A phenylalanine stands on a helix of NADH-quinone oxidoreductase subunit C from Bacillota, with a second phenylalanine beside it and a beta strand nearby. This protein is our target, and the binder is a 125-residue nanobody.

Target sequence: MREYQISKAELKSRVRELIDGTARFIAATCLDLGDAFEVVYHFNDGNNEVVNLRMKVGKDEEVPSISSLVLSAALMENEMREFFGIKIVDIAIDFKNRMLLSEESPKTPLLKQQAES

Starting nanobody: QVQLVETGGGLVQAGGSLRLSCAASGRTRPFALMAWFRQAPGTEREFVALIAKRGKTKYADSVKGRFVISRDNDKNMAYLQMNSLKSEDTAIYYCGATNEVMLGLLGDESQYEYWGQGTQVTVSS

The structures and the direction of every binding change are computed predictions, unconfirmed by measurement. Numbering is sequential along each chain, not by an antibody scheme. Each candidate makes one or more swaps in the incumbent, the best nanobody so far, and those swaps carry forward only if the candidate does better.

Problem. Binder Arg29, in CDR1, hydrogen-bonds to the backbone of target Asp32. True or false: the Arg29Lys candidate is predicted to bind less tightly than the incumbent.

Solution. False; predicted binding is roughly equal. Lysine gives up the hydrogen bond and only grazes target Leu33 and Gly34, so that bond seems to contribute little.

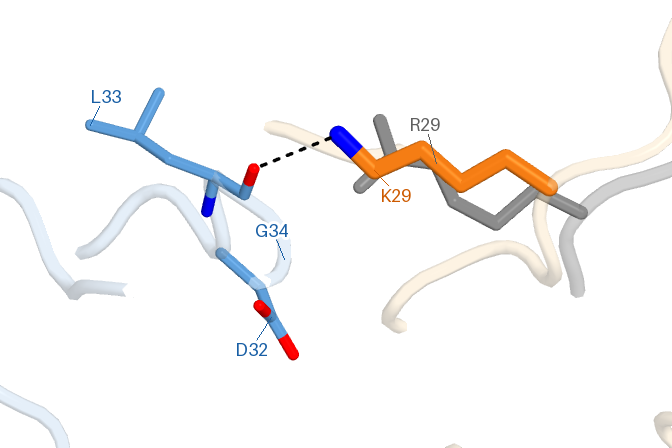
Arg29Lys near target Asp32, Leu33 and Gly34, with the old side chain gray, the new one orange and target residues blue. Here and below, any dashes link polar atoms that lie close in one sampled model; only those that persist from model to model count as bonds in the text.

Problem. In CDR3, binder Leu103 pairs its backbone with target Ala28 and rests against Ala28, Thr29, Met76, Glu79 and Met80. The backbone of binder Gly104 hydrogen-bonds to target Glu79. Would you expect Leu103Val with Gly104Ser to destabilise the complex?

Solution. Yes, the complex is likely destabilised. Valine keeps the backbone pairing but loses target Thr29, while serine meets target Met76 and drops the Glu79 bond. The shorter valine may fill its hydrophobic pocket less well, though either swap could be responsible.

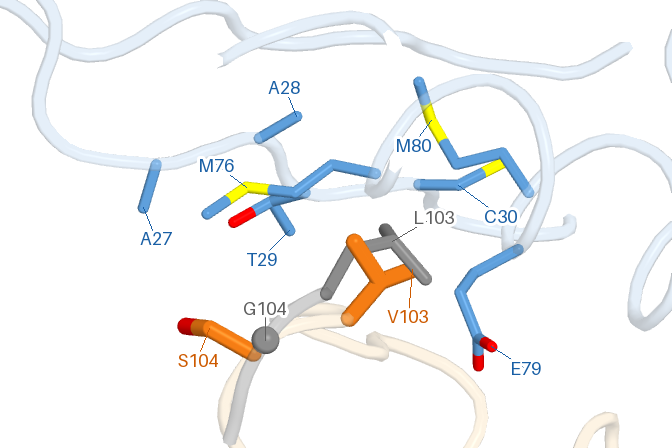
Leu103Val and Gly104Ser among target Ala28, Thr29, Met76, Glu79 and Met80.

Problem. Gly104Asp adds an acid where the binder's backbone bonds to target Glu79. Is the target predicted to be bound less tightly?

Solution. No, about equally tightly in the model. The bond disappears, and aspartate lies against target Ala27 and Met76, while binder Met102 loses Ala27. The new packing may offset these losses.

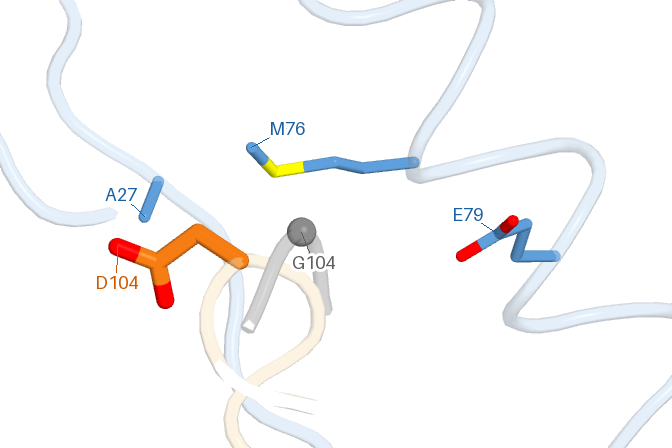
Gly104Asp beside target Ala27, Met76 and Glu79.

Problem. Binder Arg54, in CDR2, lies against target Phe84 and Gly85. Does Arg54Tyr weaken or strengthen predicted binding?

Solution. Neither; the prediction is steady. Tyrosine contacts target Phe37 and Phe84 and hydrogen-bonds to target Lys59, but leaves Gly85. It apparently trades one set of contacts for another of similar worth.

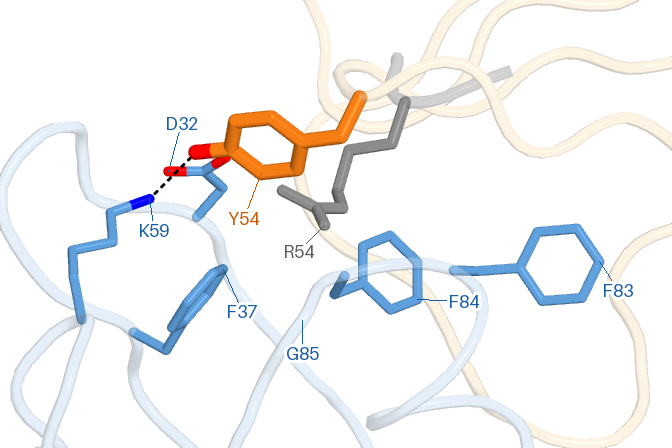
Arg54Tyr with target Phe37, Lys59, Phe84 and Gly85.

Problem. Arg54Gln puts a neutral amide at the same spot by target Phe84 and Gly85. Does it enhance predicted binding?

Solution. No, predicted binding is essentially unaltered. Glutamine retains only Phe84, and binder Asn99 gains a backbone bond with target Asp32. The positive charge at position 54 looks dispensable.

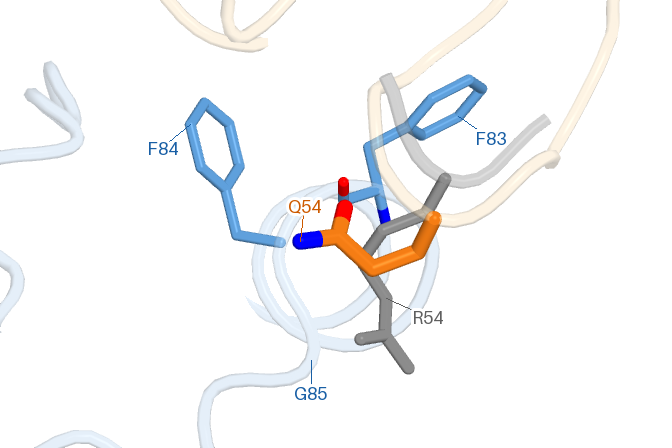
Arg54Gln near target Phe83, Phe84 and Gly85.

Problem. Binder Leu33 in CDR1 and Leu50 in CDR2 both touch the ring of target Phe83. Assess whether Leu33Arg with Leu50Ile is likely to gain or lose affinity.

Solution. It is likely to lose a great deal. The model finds no reliable placement for the binder, so new contacts cannot be read. Burying a charge in a hydrophobic cradle is a plausible cause, but the branched isoleucine may share the blame.

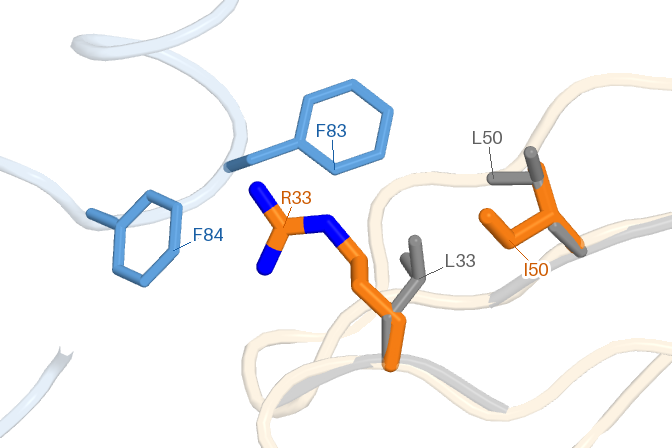
Leu33Arg and Leu50Ile, laid onto the earlier pose, near target Phe83 and Phe84.

Problem. Binder Ala52, in CDR2, touches target Phe83, and binder Gly104 bonds to target Glu79. True or false: Ala52Val with Gly104Asn is predicted to bind less tightly than the incumbent.

Solution. True, predicted binding is weaker. Valine still touches Phe83, but binder Leu50 no longer does. Asparagine exchanges the Glu79 bond for contact with target Ala27, which binder Met102 loses. Because the similarly sized aspartate is tolerated at 104, crowding by valine is a reasonable, unproven suspect.

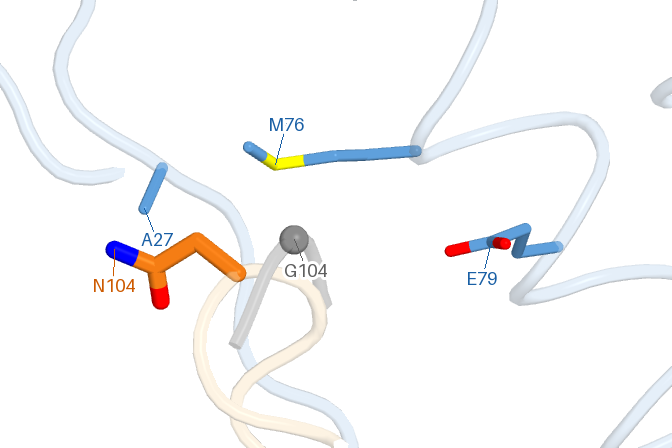
Gly104Asn beside target Ala27, Met76 and Glu79.

Problem. Binder Ala32, in CDR1, sits against target Phe84. Would you expect Ala32Arg to destabilise the complex?

Solution. Yes, the predicted destabilisation is large. Arginine reaches target Phe37 and Phe84 and forms a salt bridge with target Asp32, but also approaches the positive target Lys59. Repulsion and bulk in an alanine-sized space probably outweigh the bridge.

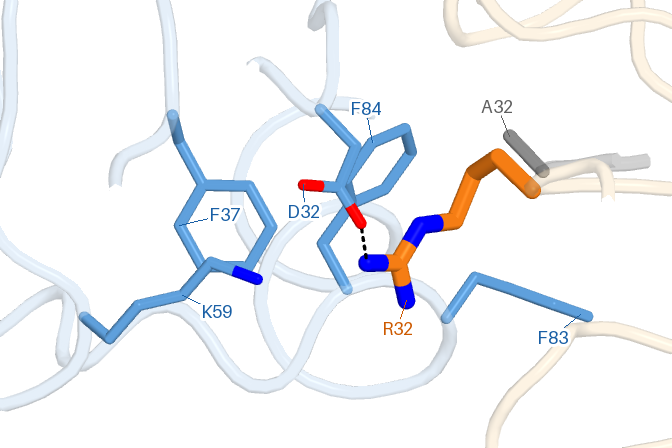
Ala32Arg among target Asp32, Phe37, Lys59 and Phe84.

Problem. Ala52Tyr changes the binder alanine touching target Phe83, and Gly104Arg changes the glycine bonded to target Glu79. Is the target predicted to be bound less tightly?

Solution. Yes, far less tightly by prediction, and no trustworthy arrangement of the complex emerges. Both swaps put large side chains where very small ones sit, so either could obstruct docking.

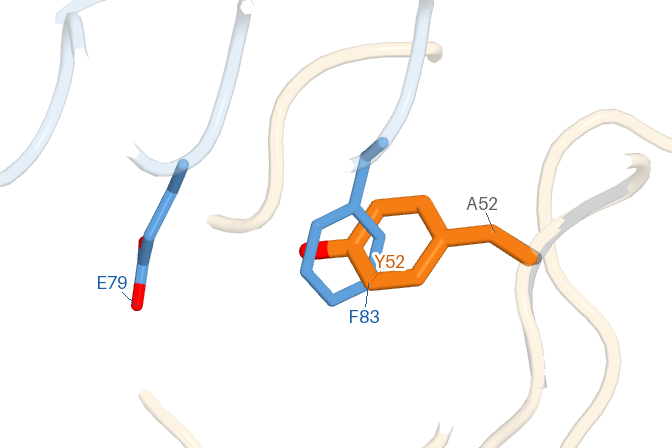
Ala52Tyr, laid onto the earlier pose, near target Glu79 and Phe83.

Problem. Gly104Tyr alone adds a phenol ring where the binder's backbone meets target Glu79. Does it weaken or strengthen predicted binding?

Solution. It sharply weakens predicted binding. Tyrosine takes over target Ala27 from binder Met102, the Glu79 bond goes, and the binder shifts on the target. Aspartate loses the same bond harmlessly, so ring size is the likelier cause.

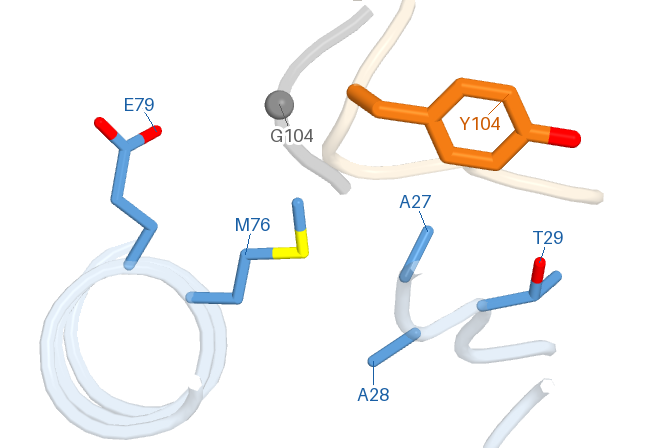
Gly104Tyr near target Ala27, Met76 and Glu79.

Problem. In CDR2, binder Ala52 touches target Phe83 and binder Lys53 forms a salt bridge with target Asp32. Does Ala52Ser with Lys53Arg enhance predicted binding?

Solution. No, the prediction hardly moves. Serine keeps Phe83 and hydrogen-bonds to its backbone, while arginine keeps the bridge but nears target Lys59. Binder Arg54 gains a bond to the backbone of target Glu82, and binder Ala32 loses target Phe84. These conservative swaps seem to balance out.

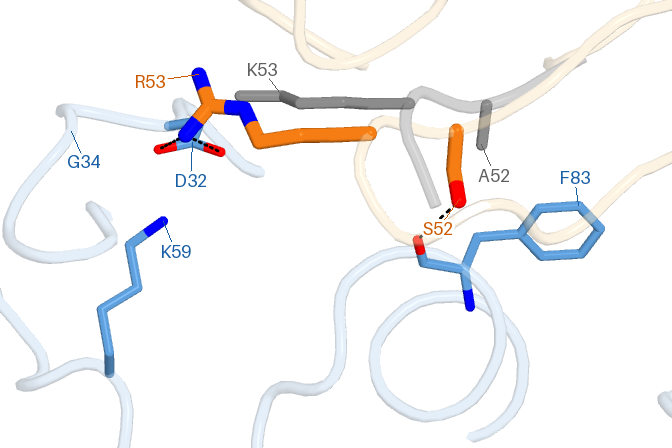
Lys53Arg and Ala52Ser with target Asp32, Lys59 and Phe83.

Problem. Gly104Phe places a ring without a hydroxyl at the binder position bonded to target Glu79. Assess whether it is likely to gain or lose affinity.

Solution. It is likely to lose heavily. Like tyrosine, phenylalanine forfeits the Glu79 bond and replaces binder Met102 against target Ala27. Their shared result points to bulk as the trouble.

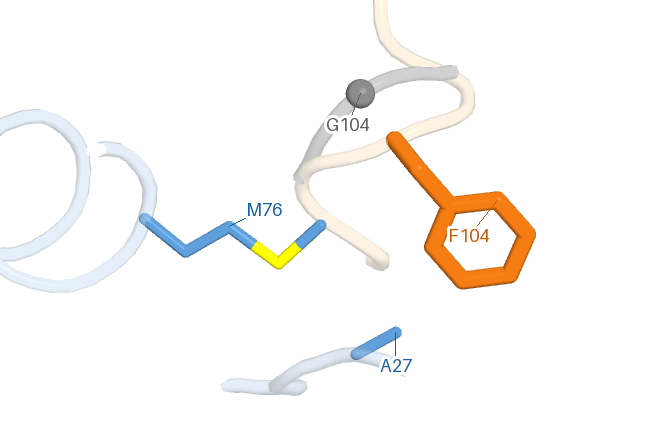
Gly104Phe near target Ala27 and Met76, with the old binder laid onto the new pose.

Problem. Arg54Lys keeps the charge of the binder residue lying on target Phe84 and Gly85. True or false: this candidate is predicted to bind less tightly than the incumbent.

Solution. False; predicted binding is about the same, although lysine merely brushes Phe84. Arginine's contacts here appear to matter little. The starting nanobody is still the incumbent.

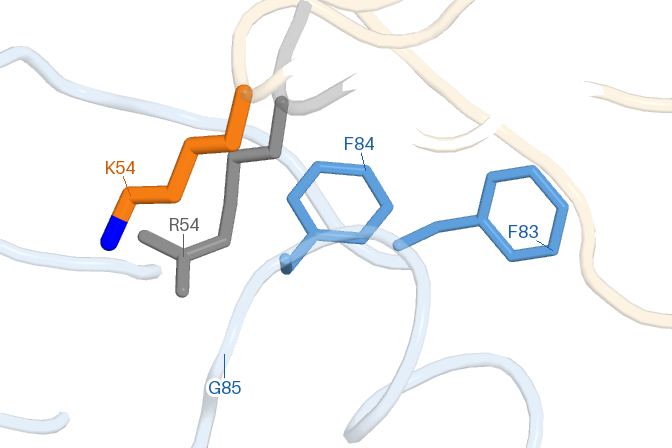
Arg54Lys near target Phe83, Phe84 and Gly85.

Problem. Binder Lys58, in CDR2, forms a salt bridge with target Glu79. Binder Leu103 pairs with target Ala28 and fills the pocket by Thr29, Met76, Glu79 and Met80. Would you expect Lys58Leu with Leu103Met to destabilise the complex?

Solution. No, the complex is likely stabilised, and this candidate becomes the incumbent. Leu58 makes no lasting target contact. Met103 keeps the backbone pairing and most of the pocket, trading target Thr29 for Phe84. Binder Asn99 gains a backbone bond with target Asp32, and binder Glu100 reaches target Leu31. Flexible methionine may fit the pocket better, but neither swap is tested alone.

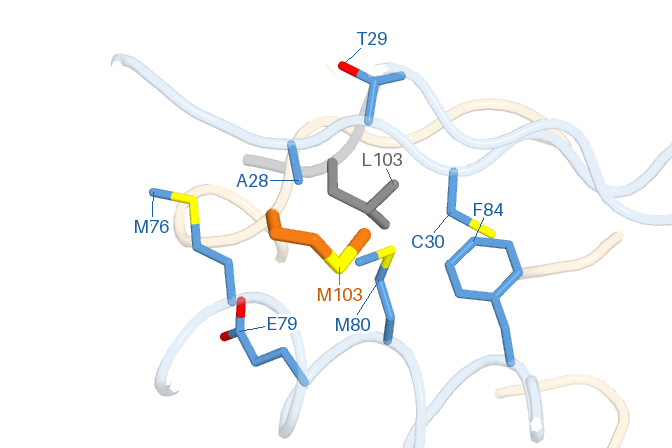
Leu103Met among target Ala28, Met76, Glu79, Met80 and Phe84.

Problem. In the new incumbent, binder Lys56 in CDR2 forms a salt bridge with target Glu82 and leans on target Phe83. Is the target predicted to be bound less tightly after Lys56Tyr?

Solution. Yes, less tightly in the model. Tyrosine keeps Phe83 but cannot form the bridge. Binder Arg29 also lets go of target Leu33 and Gly34, and binder Asn99 of target Asp32. Lysine probably suits a spot where an acid adjoins an aromatic ring.

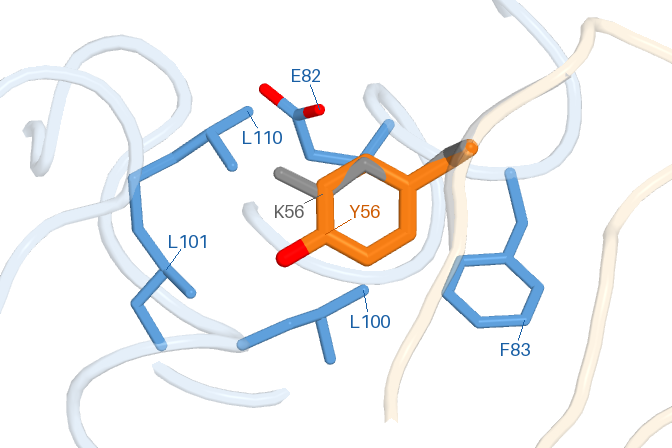
Lys56Tyr near target Glu82 and Phe83, with the old binder laid onto the new pose.

Problem. Binder Glu109, in CDR3, has no persistent contact with the target. Does Glu109Pro weaken or strengthen predicted binding?

Solution. It strengthens predicted binding, and the swap joins the incumbent. Proline makes no lasting contact either, and binder Arg54 slips off target Phe84, so contacts do not explain the gain. Proline may stiffen the loop in a useful shape.

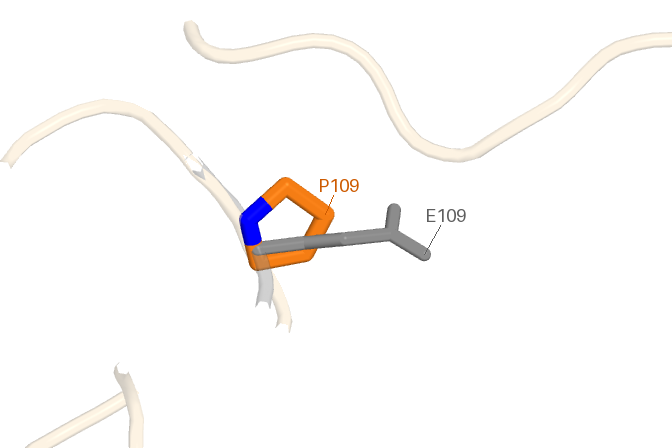
Glu109Pro, with no target residue close enough to be drawn.

Problem. Binder Arg29 now rests on target Gly34, and binder Lys56 on target Glu82 and Phe83. Does Arg29His with Lys56Phe enhance predicted binding?

Solution. No, it greatly reduces predicted binding, and the incumbent stays. Histidine scarcely reaches Gly34, phenylalanine keeps only Glu82, and the binder shifts. Binder Leu58 loses target Phe83, and binder Met103 loses target Phe84. This echoes the poor showing of tyrosine at 56, though histidine may contribute.

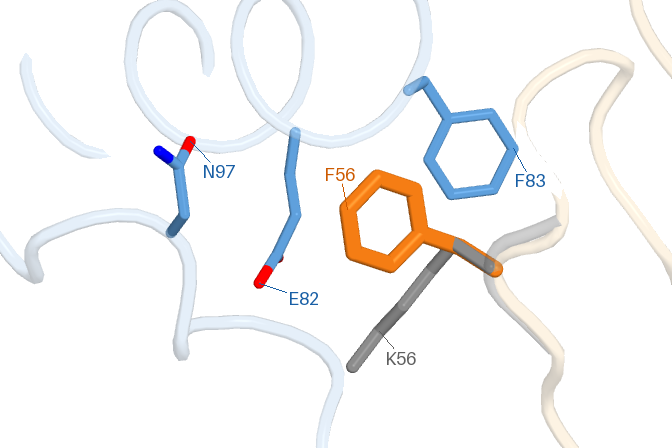
Lys56Phe near target Glu82 and Phe83, with the old binder laid onto the new pose.

Problem. Binder Leu33 touches target Phe83, and binder Arg54 now touches only target Gly85. Assess whether Leu33Phe with Arg54Ile is likely to gain or lose affinity.

Solution. It is likely to gain affinity, and both swaps are kept. Phe33 and Ile54 each contact both target rings, Phe83 and Phe84. Fuller hydrophobic cover of this pair is the probable reason, although the credit cannot be divided between the swaps.

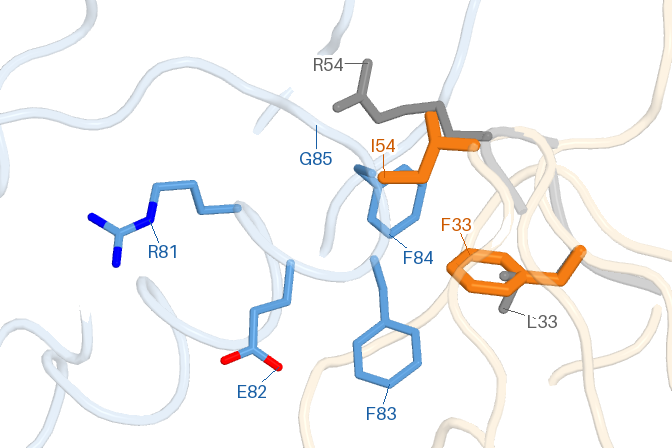
Arg54Ile and Leu33Phe beside target Phe83, Phe84 and Gly85.

This last candidate is the best overall. It carries Leu33Phe, Arg54Ile, Lys58Leu, Leu103Met and Glu109Pro, its interface is modelled with confidence, and its predicted binding is far better than that of the start.

Final nanobody: QVQLVETGGGLVQAGGSLRLSCAASGRTRPFAFMAWFRQAPGTEREFVALIAKIGKTLYADSVKGRFVISRDNDKNMAYLQMNSLKSEDTAIYYCGATNEVMMGLLGDPSQYEYWGQGTQVTVSS

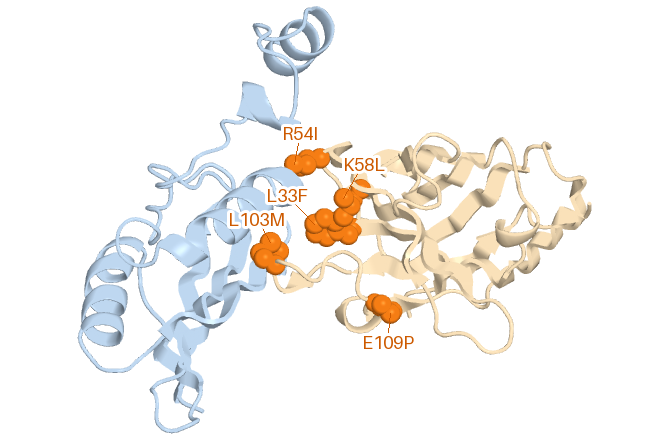
The final complex, with the target pale blue, the binder pale orange and side chains that differ from the start as orange spheres.

For this target, the predictions favor a hydrophobic cradle around Phe83 and Phe84, formed by binder Phe33, Leu50, Ala52, Ile54, Leu58 and Leu106. They also favor a CDR3 that runs along the target's strand, with the backbones of binder Asn99, Val101 and Met103 bonded to target Asp32, Cys30 and Ala28. Binder position 103 suits a long, flexible hydrophobic side chain reaching target Met76, Met80 and Phe84, and position 109 suits proline despite lying outside the interface.

At the rim, the models keep a positive residue at binder position 53 facing target Asp32, and prefer lysine to an aromatic ring at 56, near target Glu82. Binder positions 32, 52 and 104 are best kept small. The predictions argue against rings at 104, against arginine at 32 beside target Lys59 and, less certainly, against a charge at 33 within the cradle.